# Reading a nanobody interface through its substitutions

The target is cyclopropane-fatty-acyl-phospholipid synthase from Actinomycetes.

Target sequence: MNENGTEVSDTRSAAWDEYAQTKPQRRTTNARGESTWFNWTQYADHGPGADVLALKPGETALDLGCGAGGNAAHLASLGVRAVGIDLSPKQLAKARDRWSDVDGMELHQGDALAYLGETYTVFDAIYSVFGAGWFSDPGLLLPIVHANLKPGGVFAFSQRPPVEGCYGCQASYIPRGPDEDPAVVKRWDYEPDVWALILKEHGYVDVSASVIAPPPGTRRTGTLFVRGVQGG

Starting nanobody, numbered sequentially rather than by an antibody scheme: QLQLVESGGGLVQAGGSMRLSCAASGTFDIDIMGWHRQAPGKQRELVARIHNDYAYYDDSVKGRFTISRDNTKNTVYLQMNSLKVEDTAVYYCAASLAEDSGRMSAKIYWGQGTQVTVSS

This is the structural model for those sequences.
Amino acid sequence: MNENGTEVSDTRSAAWDEYAQTKPQRRTTNARGESTWFNWTQYADHGPGADVLALKPGETALDLGCGAGGNAAHLASLGVRAVGIDLSPKQLAKARDRWSDVDGMELHQGDALAYLGETYTVFDAIYSVFGAGWFSDPGLLLPIVHANLKPGGVFAFSQRPPVEGCYGCQASYIPRGPDEDPAVVKRWDYEPDVWALILKEHGYVDVSASVIAPPPGTRRTGTLFVRGVQGG
Amino acid sequence: QLQLVESGGGLVQAGGSMRLSCAASGTFDIDIMGWHRQAPGKQRELVARIHNDYAYYDDSVKGRFTISRDNTKNTVYLQMNSLKVEDTAVYYCAASLAEDSGRMSAKIYWGQGTQVTVSS
Repeated sequence: MNENGTEVSDTRSAAWDEYAQTKPQRRTTNARGESTWFNWTQYADHGPGADVLALKPGETALDLGCGAGGNAAHLASLGVRAVGIDLSPKQLAKARDRWSDVDGMELHQGDALAYLGETYTVFDAIYSVFGAGWFSDPGLLLPIVHANLKPGGVFAFSQRPPVEGCYGCQASYIPRGPDEDPAVVKRWDYEPDVWALILKEHGYVDVSASVIAPPPGTRRTGTLFVRGVQGG
Repeated sequence: QLQLVESGGGLVQAGGSMRLSCAASGTFDIDIMGWHRQAPGKQRELVARIHNDYAYYDDSVKGRFTISRDNTKNTVYLQMNSLKVEDTAVYYCAASLAEDSGRMSAKIYWGQGTQVTVSS
């Protein structure tokens, strides 16, 4: 079975769906009273916003692992044509239910690499927030993302920083019901400077990679944030 | 109206080579071109596609097939080497237009197909 094999996709979809049932919905408003917002980190009211994607109204963006659609909905509220893809039908059902009044969103259920390989749409920006960018082999993901970005388009992603000494392809376990073994998925972890080199090797320019510091408080982890531009 | 015309199909022995061509009619500004195939009893599947100079290949054909494009002739090619019996299918040319590139789902224009048969 290859990384894009049907059995792997079916197992991941079911596991992510079960996981999605336990997650609380995003708040109805943020601390500034806004009904939509863009969030890169695991913390409320934290980190940079959508402006790192350099999108203008009328441009098109792709959310790789869009979950319940909060970031895509925010982009759509700014006039961006937002496309979201996620393996979890239940996350997408939550997204369609919550964002039914937001025009300019299109949501697809499926595997991110398969979608990128099949679409004849090119994007002004592609992004992944704790999503498919973390759970896809960068040797497969970065070339196909590059091929689906317009020249000058932005690719950006965020995820947890690596655990020291635990680099490359790592196992991740998704809890399932009490009578089932946890599902195993793969994730890719590297230090920021290594991510920067990986992107440069795949034709991205203006590359930055860093860990966004967590909010003040006890022993919280930061957020790995990586950004590059399609160099042509 | 955009029309795509495939040529180059036919019968070939396993291990052999074949080159498909697809010419686009008219003066359309074509964005992405690609090749898909449909084996008997199966759904149509992507084989390869090309956008600018960036080619993408299905895993089943990587290293054996090469897609290339001549923009001066609005023509896309598929060089197929080391052919296997399982490559037997109708091969379809596909294209999208630049005027559709800002749309969420670009319209795909299809050729009529050319049969490729690989015999053992």

All structures and binding effects described here are predicted by computation, and none is measured.

## CDR contacts around target Tyr120

Step 1. With the starting nanobody as the reference, what does p.Arg49Trp in CDR2 do?

Prediction: A large loss of binding is expected. Binder Arg49 hydrogen-bonds to target Asn148 and to the backbone of Leu116, Gly117 and Thr119, while resting against Gly117 and Tyr120. The tryptophan variant cannot be placed reliably on the target. Its rigid ring probably cannot reproduce the spread of hydrogen bonds that arginine donates.

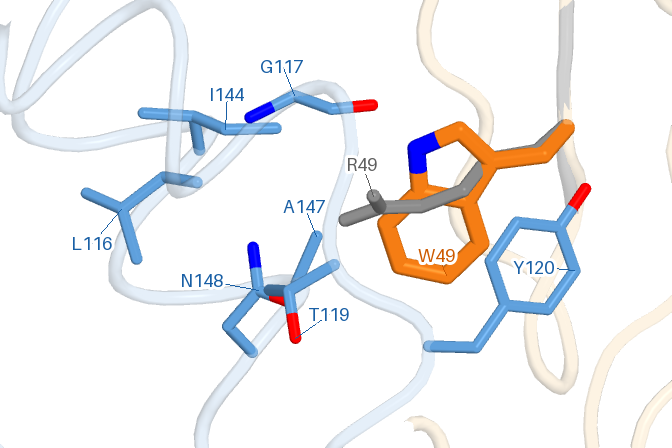
The p.Arg49Trp variant is laid onto the reference pose near target Leu116, Gly117, Thr119, Tyr120 and Asn148, with the old side chain gray, the new one orange and target residues blue. Dashes in these pictures mark polar contacts in a single prediction; the description keeps to bonds found in a majority of the models.

Step 2. How does p.Ser96Ile in CDR3 affect binding?

Prediction: It is predicted to weaken binding greatly. Binder Ser96 sits against target Tyr120, and with isoleucine there is no dependable model of the complex. A hydrophobic group can suit an aromatic neighbor, but this branched one may need more room than is available.

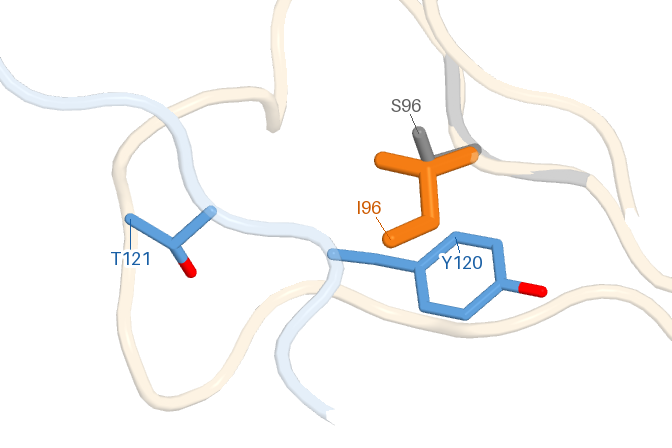
The p.Ser96Ile variant is overlaid on the reference pose beside target Tyr120 and Thr121.

Step 3. What follows from p.Ala94Leu, also in CDR3?

Prediction: The result is a large predicted loss. The methyl group of binder Ala94 contacts target Tyr120, whereas the leucine variant has no well-defined placement. Alanine may already fill the space beside the ring.

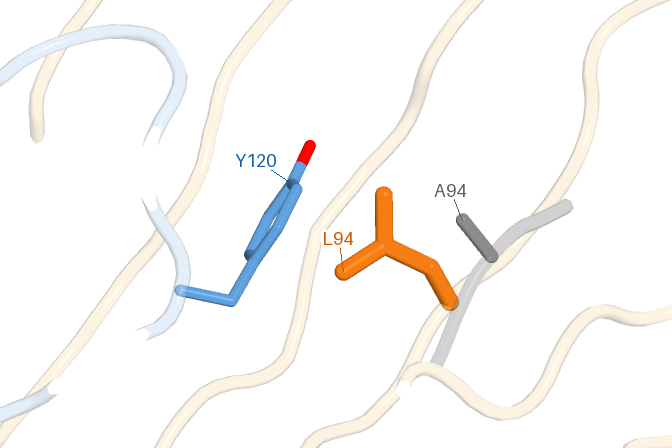
The p.Ala94Leu substitution is shown with target Tyr120.

Step 4. What happens at the next CDR3 position with p.Ala95Glu?

Prediction: Binding is predicted to weaken. Binder Ala95 only grazes target Tyr120, and the variant's position on the target is uncertain. So slight a contact explains little, although a longer, charged side chain could disturb the base of the loop.

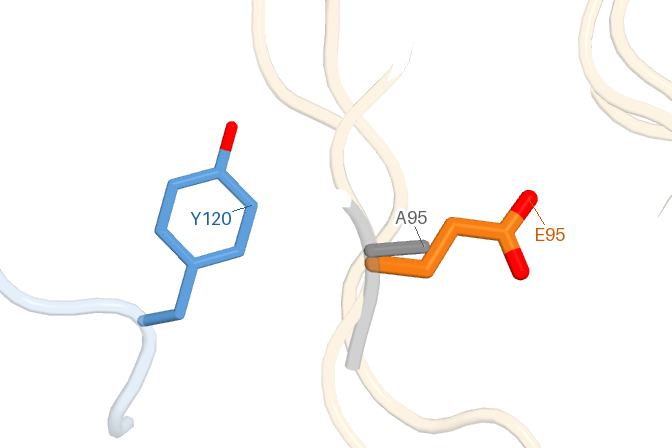
Target Tyr120 appears alongside p.Ala95Glu.

Step 5. How does the nanobody respond to p.Arg49Thr in CDR2?

Prediction: It suffers a large predicted loss. No trustworthy bound arrangement emerges to replace the one built around binder Arg49. Threonine can form hydrogen bonds, but is probably too short to span target Asn148 and the backbone from Leu116 to Thr119.

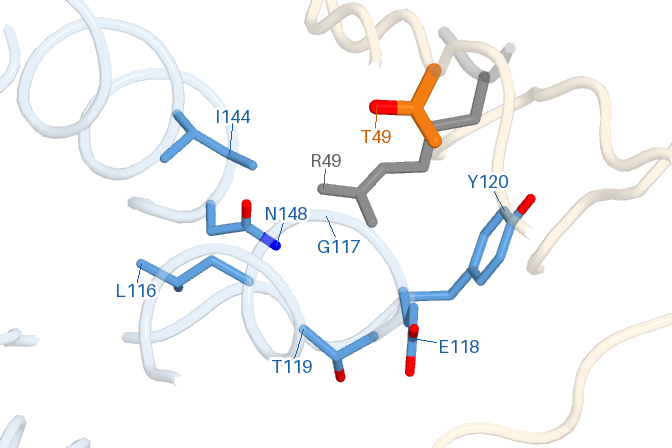
The p.Arg49Thr substitution is shown near target Leu116 through Tyr120, Ile144 and Asn148.

Step 6. In CDR1, what is the effect of p.Gly34Ile?

Prediction: Modelled binding weakens sharply. Binder Gly34 makes only marginal contact with target Tyr120, and the isoleucine variant cannot be positioned with confidence. Having no side chain, glycine may matter for the room it leaves for that ring.

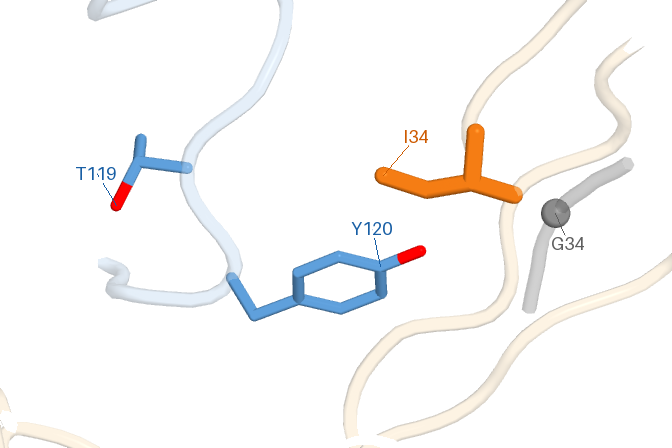
The p.Gly34Ile substitution is drawn with target Thr119 and Tyr120.

Step 7. What does p.Arg49Met do in CDR2?

Prediction: This is a predicted loss, though a smaller one than with tryptophan or threonine. The variant's contacts cannot be assigned reliably. Methionine's flexible chain might mimic some of arginine's packing against target Tyr120, but it cannot donate the hydrogen bonds. The starting nanobody remains the reference.

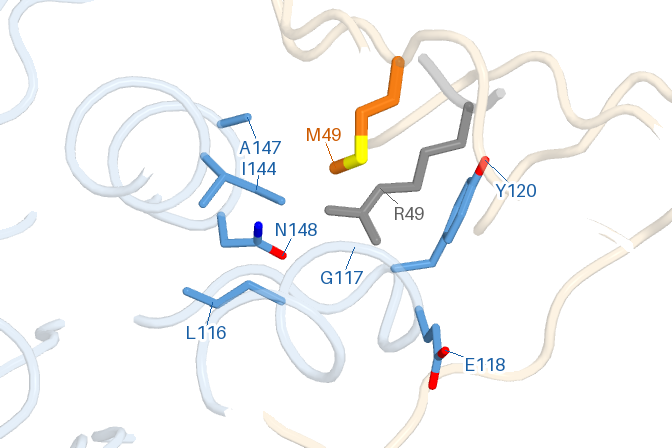
Target Leu116, Gly117, Tyr120 and Asn148 are among the residues shown with p.Arg49Met.

## Along the target segment from Leu116 to Val122

Step 8. How does p.Ser101Gln in CDR3 compare with the reference?

Prediction: It is predicted to strengthen binding. Binder Ser101 only brushes target Thr121 and Val122, whereas Gln101 lies against Val122 and hydrogen-bonds to the backbone of Tyr120 and Val122. Glutamine's extra length appears to bring its amide within reach, outweighing the loss of a hydrogen bond from the binder's Gly102 backbone to target Thr60. This variant becomes the reference.

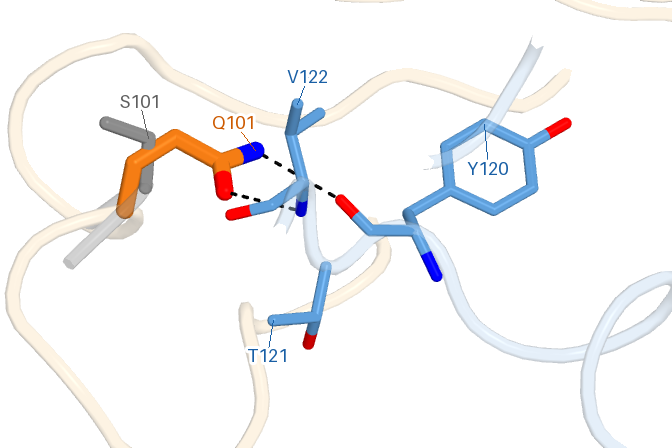
The p.Ser101Gln substitution is shown beside target Tyr120, Thr121 and Val122.

Step 9. With binder Gln101 in place, what comes of p.Arg49Gln in CDR2?

Prediction: A large predicted loss follows. In this reference, binder Arg49 contacts target Tyr120 and hydrogen-bonds to Asn148 and the backbone of Leu116 and Thr119. The variant yields no convincing complex. Glutamine is polar, but being shorter and neutral it seems unable to serve the same partners.

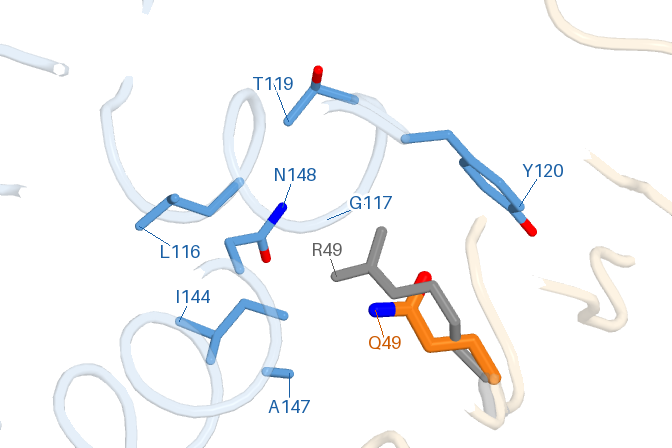
The p.Arg49Gln variant is laid onto the reference pose near target Leu116, Thr119, Tyr120 and Asn148.

Step 10. What does p.Gly34Phe in CDR1 mean for binding?

Prediction: Binding is predicted to be far weaker. Binder Gly34 lies just at the edge of contact with target Tyr120, and the phenylalanine variant's placement is unresolved. Aromatic rings can stack, but this one more likely competes with the tyrosine for space.

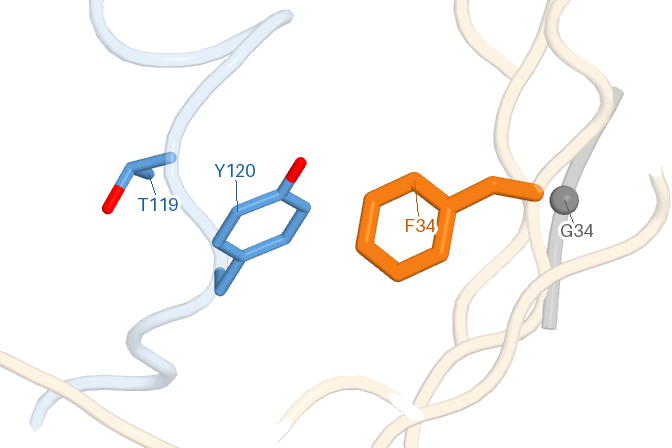
Target Thr119 and Tyr120 are drawn with p.Gly34Phe.

## Contacts flanking target Tyr120

Step 11. What is the effect of reversing a CDR3 charge with p.Arg103Glu?

Prediction: The substitution brings a predicted gain. Binder Arg103 and Glu103 alike make only glancing contact with target Thr60, Arg81 and Thr121, so the contacts do not explain it. One possibility is that a negative charge sits more comfortably near target Arg81. The new reference carries Gln101 and Glu103.

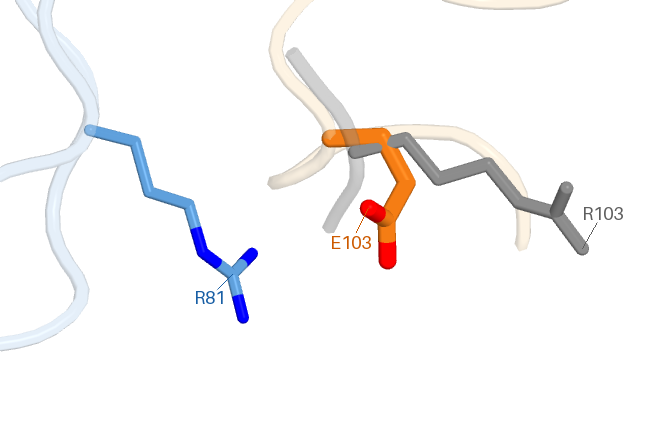
The p.Arg103Glu substitution is shown with target Arg81.

Step 12. How does p.Tyr56Asn in CDR2 fare?

Prediction: It is predicted to weaken binding greatly. Binder Tyr56 lies against target Pro143, Ile144 and Ala147, while Asn56 instead contacts target Gly117 and hydrogen-bonds to its backbone. Elsewhere, binder Leu46 shifts from target Gly117 to Glu118, and binder Tyr54 loses target His146. Binder Arg49 gains contact with target Gly117, and binder His51 bonds to the target's Ala147 backbone. These additions apparently cannot make up for removing an aromatic ring from a nonpolar helical patch.

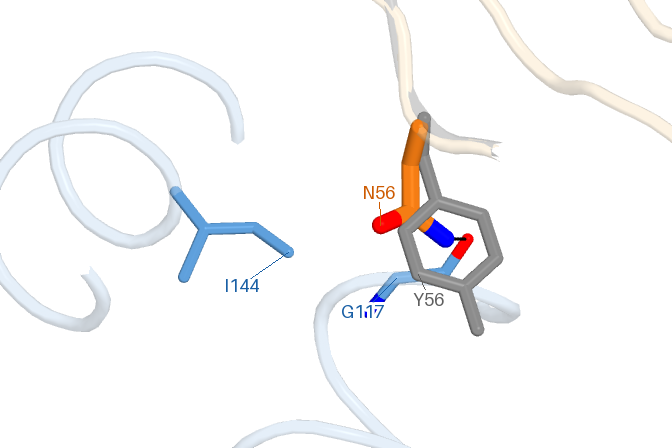
The p.Tyr56Asn substitution appears near target Gly117 and Ile144, with the old binder laid onto the new pose.

Step 13. What happens with p.His51Tyr, also in CDR2?

Prediction: The outcome is a predicted loss. Binder His51 rests on target Val122, and in this reference lacks the hydrogen bond to the target's Ala147 backbone that it has in the starting design. Tyr51 keeps the Val122 contact and adds target Pro151. The contacts alone do not account for the loss, though the larger ring may fit awkwardly without gaining a polar partner.

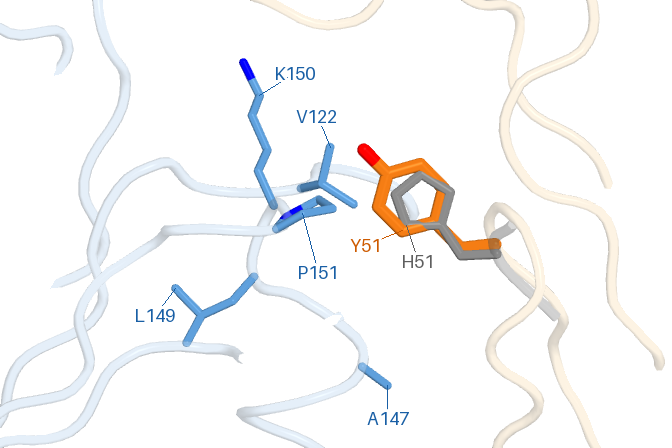
The p.His51Tyr substitution is drawn with target Val122, Ala147, Leu149, Lys150 and Pro151.

Step 14. How does p.Gly34Val in CDR1 change binding?

Prediction: Here the predicted loss is large. Binder Gly34 scarcely meets target Tyr120, and the valine variant has no reliable bound orientation. Valine is smaller than isoleucine or phenylalanine, so even modest bulk seems to crowd this position.

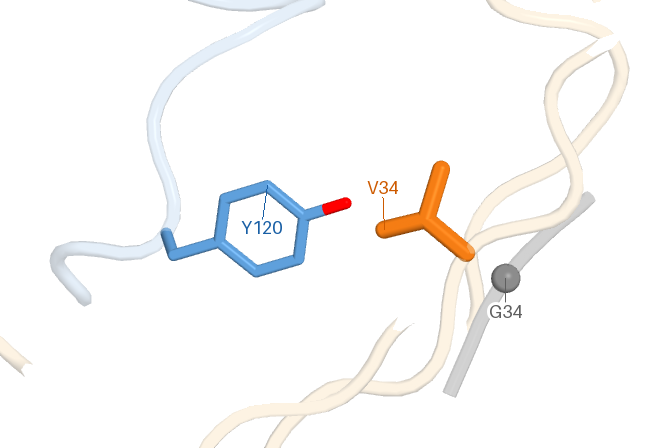
Target Tyr120 is shown beside p.Gly34Val.

Step 15. What follows from p.His51Arg in CDR2?

Prediction: Binding is predicted to strengthen. Binder Arg51 keeps histidine's contact with target Val122 and adds hydrogen bonds to the backbone of Ala147 and Leu149. Its long, flexible side chain probably suits the carbonyls exposed at the end of this helix. Nearby, binder Leu46 moves from target Gly117 to Glu118, binder Tyr54 trades target His146 for Pro143, and binder Tyr56 loses that proline. The substitution is kept.

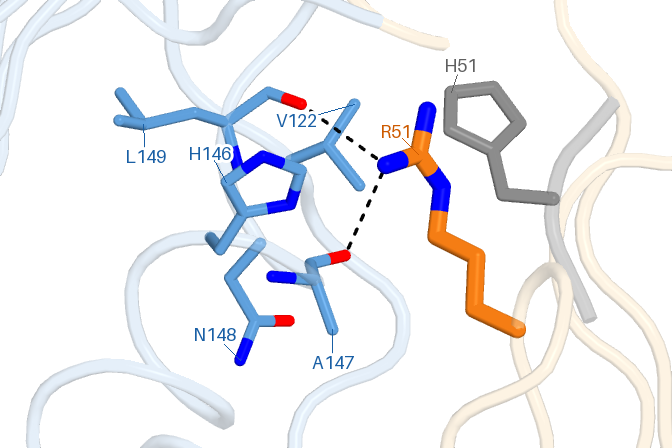
The p.His51Arg substitution is shown with target Val122 and His146 through Leu149.

## The whole interface

The best design overall carries p.His51Arg/p.Ser101Gln/p.Arg103Glu, a large predicted gain over the starting nanobody, and its interface is modelled with confidence.

Final sequence: QLQLVESGGGLVQAGGSMRLSCAASGTFDIDIMGWHRQAPGKQRELVARIRNDYAYYDDSVKGRFTISRDNTKNTVYLQMNSLKVEDTAVYYCAASLAEDQGEMSAKIYWGQGTQVTVSS

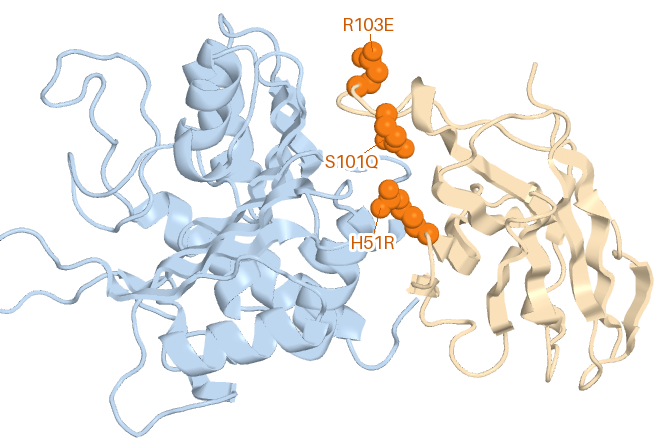
The whole final complex shows the target in pale blue and the binder in pale orange, with the side chains of p.His51Arg/p.Ser101Gln/p.Arg103Glu as orange spheres.

The predictions favor a binder that cradles target Tyr120 without crowding it. Binder Ile32, His36, Arg49, Ala94, Ser96 and Ile108 surround that residue, with His36 and Ser96 also hydrogen-bonding to it. Small residues are favored at binder positions 34, 94, 95 and 96, where every enlargement tried is a predicted loss.

Around this center, the predictions favor long polar side chains that reach the target's backbone: arginine at binder positions 49 and 51, and glutamine at 101. Tyrosine at 56 covers target Ile144, and glutamate is preferred to arginine at 103, possibly because of target Arg81. Binder Tyr54, Gly102, Met104, Ser105 and Ala106 extend the interface, although no substitution tests them.

The changes to avoid, on these predictions, are adding bulk beside target Tyr120, replacing binder Arg49, putting tyrosine at binder position 51, and exchanging the ring of binder Tyr56 for a small polar group.